A tryptophan on a short strand marks one side of this site on RelE, an addiction module toxin from Sphingomonadaceae. The rest of the site comprises an adjoining loop and helical surfaces bearing leucines, alanines and several polar side chains. The binder is a 71-residue minibinder that meets it mainly through two helices.

Target sequence: MRQIEWMGSSKEDLMDMPEDVRGVFGHGLYLAQEGQRHTNAKPYGSNIELIERHDGDTYRCIYSVNIGDDIYVLHAFQKKSTSGIAVPKHVKATIDARFKAAKLLAAAKKAQSKQDI

Starting binder: MAQAIRGIAEESVANVNTKDADDPRAVINRLQILSNYLKLVTPPDDPEAQEVGRELQAMRREMRPAYVRAQ

Backbone model:
């Protein structure tokens, strides 16, 4: 069974979201652990994005499934949509940095399992 | 490579210390995995890698109260 690796503050950020949003994202991550994908999941580059609207706000959760044997949650955040422009620069930078960190951690975990005696 | 490993370790430890923190055992395990990987991917006499290695040990030591509580 795939485990969830929380990158940076992603778990705290998701836990701070409204209960309904947390429920949708938690379910989506559970499906990912089972090798499934939520019907509302969308590509985000080489990663996956969950989107949920709540009280006029948009919440997003970005995670990776293809860099190792586990699920890497990169960022959970609220986006105040204005024009349909992509995520703000600082949010993209956070996702990009955490994706690099996740790939490194995935490689480290793979190297550890190859060293089994 | 050493600075990237340190960054992951520091961020992981910082997030354990919040009220929404994950299982401290998971972070201690991540620190061990990162420490092993650091040795694998850096030259044995690299001063930067040696410094980061010591920092990982200090982080693990700082985690000790959380680890004991989780046991």
């Amino acid at each position: 069974m795939r485990q969830i690796e929380w990158m940076g503050s992603s778990k705290e950020d998701l836990m701070d979201m409204p209960e309904d949003v947390r429920g949708v994202f938690g379910h989506g991550l559970y499906l990912a652990q089972e090798g499934q994908r939520h019907t509302n999941a969308k590509p985000y580059g080489s990663n996956i994005e969950l989107i949920e609207r709540h009280d006029g706000d948009t919440y997003r959760c970005i995670y990776s499934v293809n860099i190792g044997d586990d699920i890497y949650v990169l960022h959970a955040f609220q986006k105040k949509s204005t024009s349909g422009i992509a995520v703000p620069k600082h949010v993209k930078a956070t996702i990009d940095a955490r994706f690099k960190a996740a790939k490194l951690l995935a490689a480290a975990k793979k190297a550890q399992s190859k060293q089994d005696i | 490579m050493a600075q990237a490993i340190r960054g992951i370790a520091e961020e992981s430890v910082a997030n354990v210390n919040t009220k929404d923190a994950d299982d401290p055992r998971a972070v201690i395990n991540r620190l061990q995995i990162l420490s092993n990987y650091l040795k694998l991917v850096t030259p044995p006499d690299d001063p930067e890698a040696q410094e980061v290695g010591r920092e990982l040990q200090a982080m693990r030591r700082e985690m000790r109260p959380a680890y004991v509580r989780a046991q």

All structures and binding changes here are computational predictions, not measurements. Each design is made from the current lead and compared with it, beginning with the starting binder.

## Design 1: Ile8→Gln

How does Ile8→Gln change binding to the target?

Result: It erodes predicted binding. In the binder's first helix, Ile8 rests against the target's Ala101 and Leu104. Glutamine hydrogen-bonds to the Ala101 backbone but gives up Leu104, while binder Thr18 gains a hydrogen bond to target Glu12. These polar gains apparently cannot replace the nonpolar contact, and the mutation is dropped.

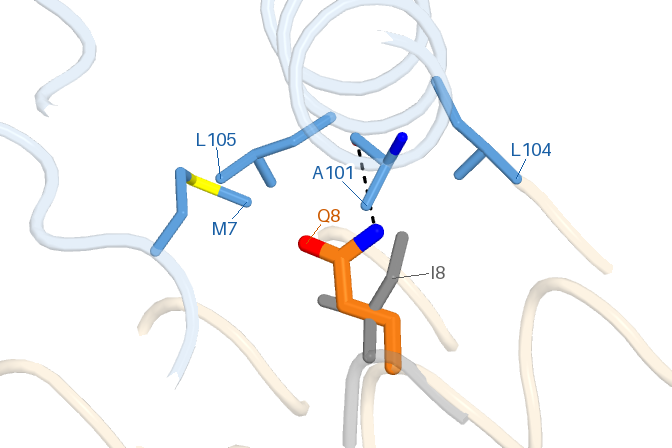
Ile8→Gln near target Met7, Ala101, Leu104 and Leu105, with the old side chain gray, the new one orange and target residues blue. In every panel, a dashed line is a polar contact in that particular model; the discussion ignores those that don't recur across predictions.

## Design 2: Glu11→Lys + Arg30→Asn

Is Glu11→Lys + Arg30→Asn beneficial, detrimental or neutral?

Result: Detrimental, the model predicts. Arg30, in the binder's second helix, forms a salt bridge with target Glu5, hydrogen-bonds to the Trp6 backbone and lies against Leu105. The shorter, uncharged asparagine manages only a hydrogen bond to Glu5. In the first helix, Lys11 loses glutamate's contact with target Gly8. New contacts elsewhere, including a salt bridge from binder Lys19 to target Asp16, do not compensate. Neither mutation can be blamed alone, and neither is kept.

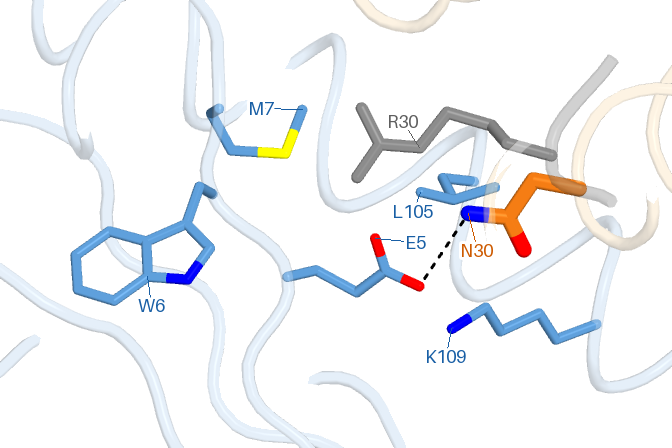
Arg30→Asn near target Glu5, Trp6, Met7, Leu105 and Lys109.

## Design 3: Ile8→Leu

Would Ile8→Leu be preferred over the current lead?

Result: Yes, it is predicted to bind better. Leucine keeps target Leu104 and trades Ala101 for Leu105, although binder Met1 slips off Leu104. Branching farther from the backbone may help this nonpolar side chain fit against the target's leucines. This design becomes the current lead.

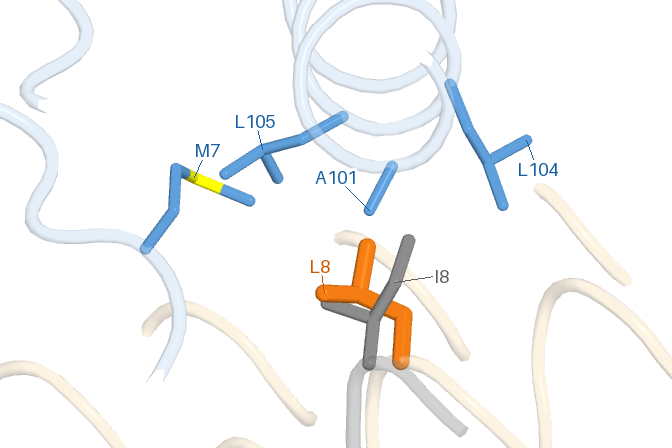
Ile8→Leu near target Met7, Ala101, Leu104 and Leu105.

## Design 4: Tyr37→Arg

If only improvements in binding count, does Tyr37→Arg qualify?

Result: It does not; predicted binding falls sharply. From the binder's second helix, Tyr37 covers target Leu104, Ala107, Ala108 and Ala111. With arginine, the model cannot place the binder reliably. The small alanines probably leave a flat, nonpolar surface that suits a ring far better than a flexible, charged chain. Tyr37 stays.

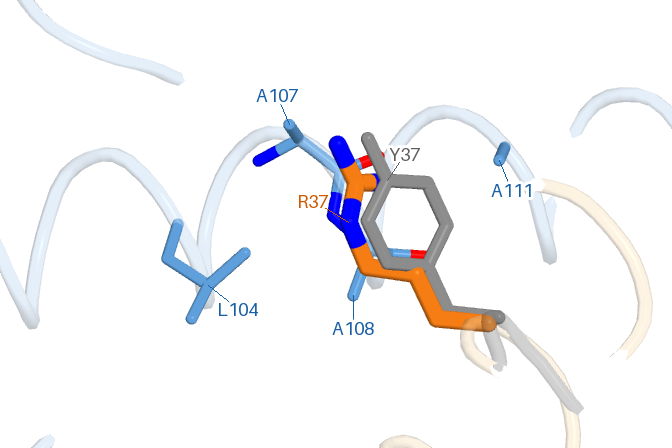
Tyr37→Arg, overlaid on the current lead's pose, near target Leu104, Ala107, Ala108 and Ala111.

## Design 5: Leu34→Gly

Does Leu34→Gly reduce binding to the target?

Result: Yes, the predicted loss is large. Binder Leu34 only grazes target Leu105 and Ala108, yet the glycine variant has no dependable bound arrangement. Such light contacts hardly explain this. Glycine may instead destabilize the second helix or leave a gap beneath neighboring interface residues. Leu34 stays.

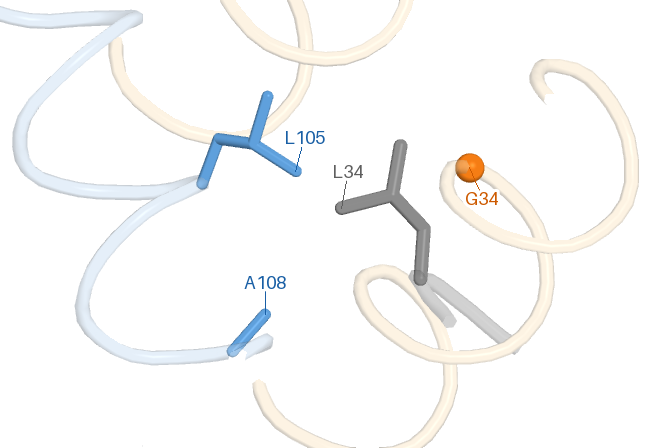
Leu34→Gly, overlaid on the current lead's pose, near target Leu105 and Ala108.

## Design 6: Leu8→Ile + Asp23→Glu

If we introduce Leu8→Ile + Asp23→Glu, does binding go down?

Result: No, it is predicted to go up. Ile8 returns to target Ala101 and Leu104, and binder Met1 regains Leu104. In the second helix, Glu23 leans on target Lys11 and forms a salt bridge with it, just as aspartate does. Since leucine comes out ahead in Design 3, it is tempting to credit the longer glutamate, but this pair does not isolate it and the contacts show no clear cause. Both mutations enter the current lead.

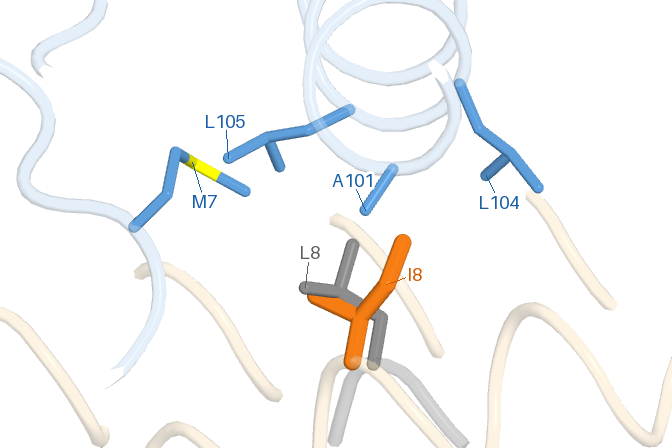
Leu8→Ile near target Met7, Ala101, Leu104 and Leu105.

## Design 7: Pro24→Val

What does Pro24→Val do to binding?

Result: It boosts predicted binding. Neither side chain makes lasting contact with the target, and binder Asp20 even loses a salt bridge to target Lys11, so contacts do not explain the gain. Replacing proline may subtly alter the backbone early in the second helix. Val24 is carried forward in the current lead.

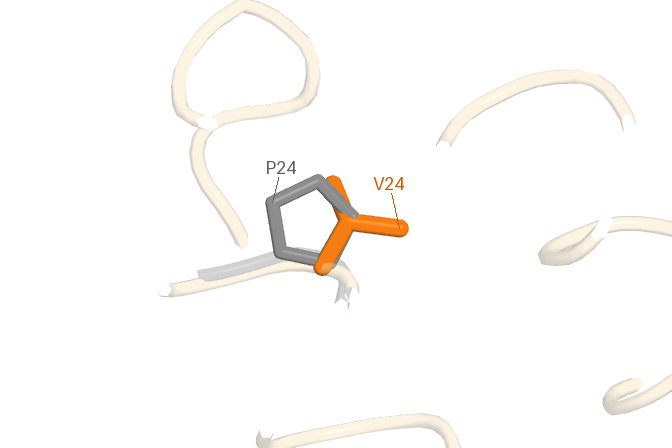
Pro24→Val, with no target residue near enough to be drawn.

## Design 8: Arg30→Glu + Ile33→Thr

Which label fits Arg30→Glu + Ile33→Thr: beneficial, detrimental or neutral?

Result: Strongly detrimental in the prediction. Binder Arg30 normally engages target Glu5, Trp6 and Leu105, while Ile33, a turn along the helix, sits against target Ala108 and Lys109. The variant's placement is too uncertain to read contacts from. Glutamate would likely repel Glu5, and threonine offers less nonpolar surface, but their effects cannot be separated. Both are discarded.

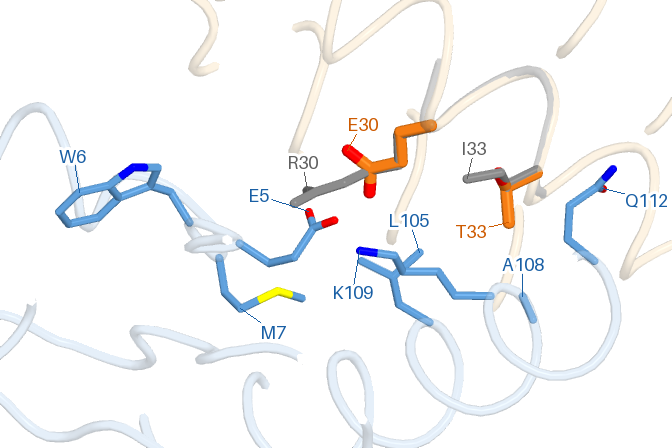
Arg30→Glu + Ile33→Thr, overlaid on the current lead's pose, near target Glu5, Trp6, Met7, Leu105, Ala108, Lys109 and Gln112.

## Design 9: Glu11→Met

Would Glu11→Met be a better choice than the current lead?

Result: No; neither is predicted to bind better. Binder Glu11 lies against Gly8 in the target's loop, whereas methionine finds no stable partner. That contact seems dispensable, which hints that Arg30→Asn is the costlier mutation in Design 2, though lysine at position 11 is untested alone. The current lead stands.

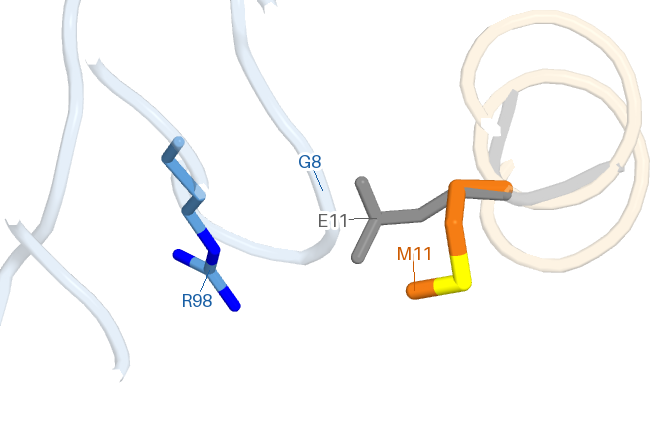
Glu11→Met near target Gly8 and Arg98.

## Design 10: Ile5→Val + Leu40→Val

Does Ile5→Val + Leu40→Val qualify as an improvement?

Result: It does not; predicted binding is flat. In the first helix, valine loosens Ile5's contact with target Leu104. In the second, position 40 shifts from brushing target Ala111 to brushing Gln115, and binder Leu34 settles against target Leu105. These peripheral positions seem to tolerate smaller side chains, though opposing effects could cancel. Neither mutation is kept.

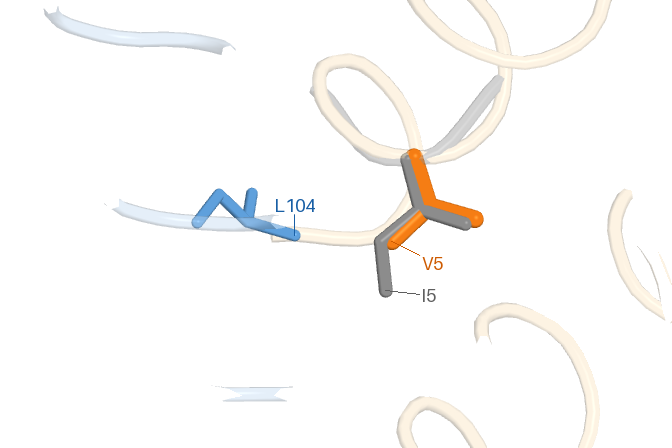
Ile5→Val near target Leu104.

## Design 11: Arg30→Lys

Does Arg30→Lys weaken binding?

Result: Yes, the model expects weaker binding. Lysine preserves the salt bridge with target Glu5 and the contact with Leu105, but loses the hydrogen bond to the Trp6 backbone. Binder Ile33 picks up target Gln112 without making up the loss. Charge alone therefore seems insufficient: arginine's broad guanidinium group can reach the acid and the backbone together. Arg30 stays.

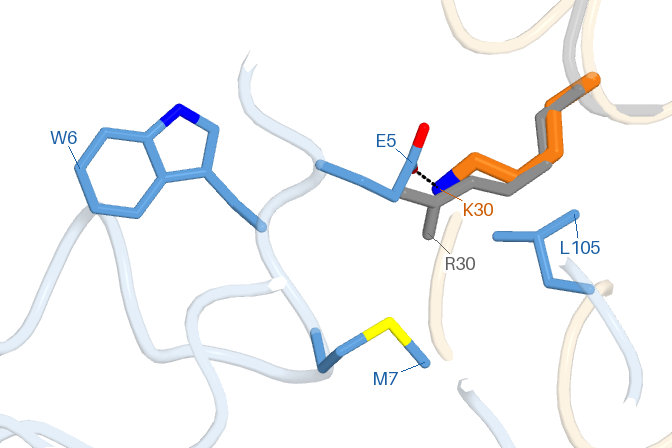
Arg30→Lys near target Glu5, Trp6, Met7 and Leu105.

## Design 12: Leu34→Ile

If we make Leu34→Ile, does binding drop?

Result: No, it holds steady in the model. Binder Leu34 now skims target Leu104 and Leu105; isoleucine skims Leu105 and Ala108, and binder Ile5 loses Leu104. Set beside the glycine variant, this suggests that nonpolar bulk matters here more than exact shape. The current lead is unchanged.

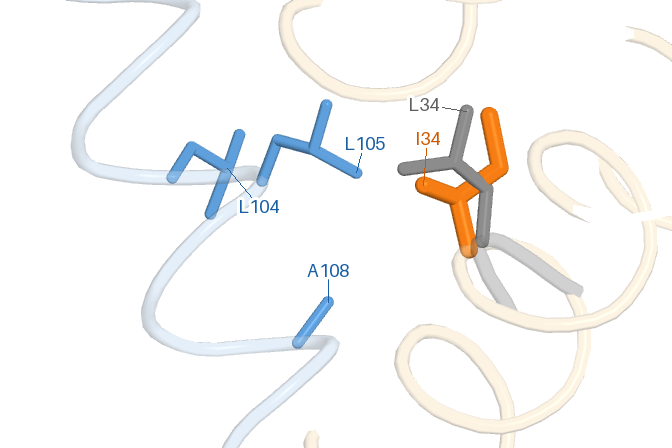
Leu34→Ile near target Leu104, Leu105 and Ala108.

## Design 13: Leu40→Tyr

How does Leu40→Tyr affect binding?

Result: It leaves predicted binding about as it is. Tyrosine turns the binder's glancing contact with target Ala111 into a fuller one. Extra coverage at this rim of the site apparently adds little, so Leu40 remains.

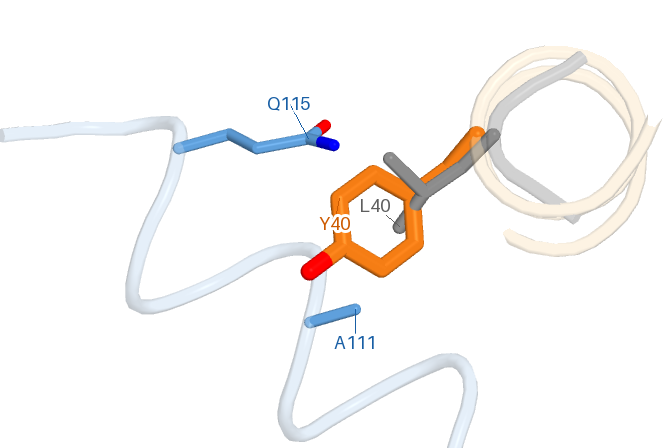
Leu40→Tyr near target Ala111 and Gln115.

## Design 14: Arg30→Thr + Leu34→Phe

Should Arg30→Thr + Leu34→Phe be called beneficial, detrimental or neutral?

Result: Detrimental, by a large predicted margin. Binder Phe34 makes fuller contact than leucine, meeting target Leu104, Leu105 and Ala108. Thr30, however, scarcely reaches target Glu5 and Leu105, and both the salt bridge and the bond to the Trp6 backbone vanish. Losing arginine is a plausible cause given Design 11, but phenylalanine may contribute too. Neither is retained.

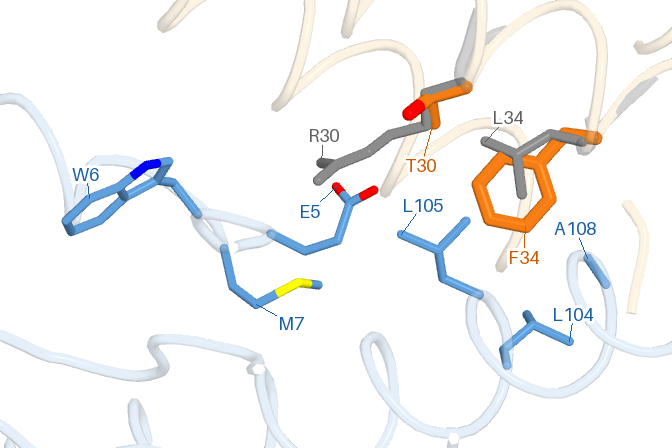
Arg30→Thr + Leu34→Phe near target Glu5, Trp6, Met7, Leu104, Leu105 and Ala108.

## Design 15: Glu23→Asp

Would Glu23→Asp be favored over the current lead?

Result: No; their predicted binding is about equal. The shorter aspartate gives up the binder's salt bridge to target Lys11 and only just reaches that residue. The bridge seems to matter little here, which cautions against crediting glutamate alone for Design 6. Glu23 remains.

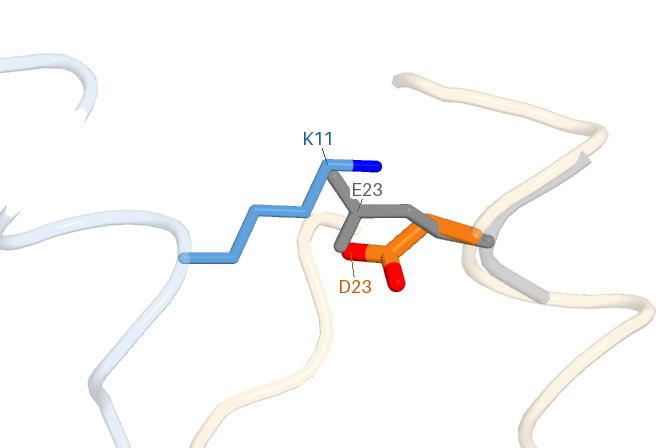
Glu23→Asp near target Lys11.

## Design 16: Glu23→Ser

Does Glu23→Ser earn a place by improving binding?

Result: It does not; computed binding is essentially level. Serine replaces the salt bridge to target Lys11 with a hydrogen bond, and binder Asp20 takes up a bridge to that lysine. Binder Asp20 also nears the like-charged target Glu12, which binder Asn17 now touches, while binder Ile5 leaves target Leu104. This polar edge appears to accept several arrangements. The current lead stands.

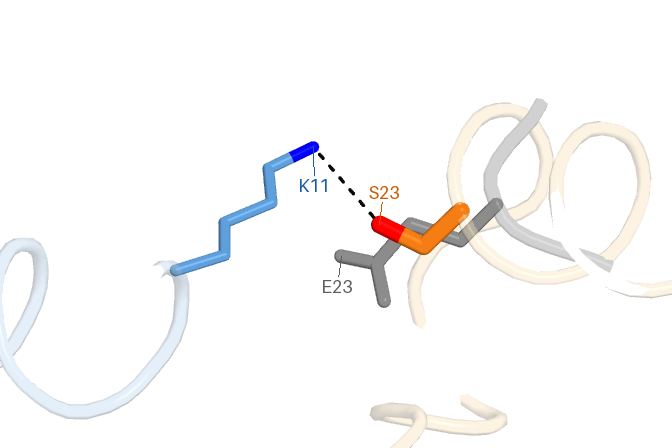
Glu23→Ser near target Lys11.

## The best design

Design 7 is the best overall and is predicted to bind far better than the starting binder, with a confidently modelled interface. It carries Asp23→Glu + Pro24→Val, position 8 having returned to isoleucine. Its contacts largely match the starting ones and do not readily explain the size of the gain.

Final binder: MAQAIRGIAEESVANVNTKDADEVRAVINRLQILSNYLKLVTPPDDPEAQEVGRELQAMRREMRPAYVRAQ

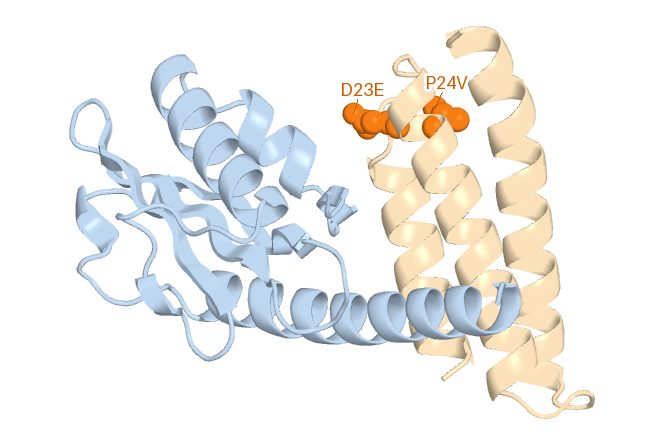
The final complex, with the target pale blue, the binder pale orange and side chains that differ from the start as orange spheres.

## What this target wants

The predictions favor a binder that covers the target's leucine- and alanine-rich helix while anchoring to the nearby strand. Binder Arg30 provides the anchor, pairing with target Glu5 and bonding to the Trp6 backbone; even lysine falls short. Binder Tyr37 lays a ring across target Leu104 and the neighboring alanines. Position 8 suits isoleucine or leucine against target Leu104, and position 34 needs nonpolar bulk, with leucine and isoleucine comparable. Binder Ile33 and Asn36 also meet the target helix, but neither is tested alone.

Binder positions 11, 23 and 40 appear tolerant, as may position 5, and valine is favored over proline at 24 despite making no steady contact. The predictions argue against replacing Arg30, or placing glutamine at 8, glycine at 34 or arginine at 37.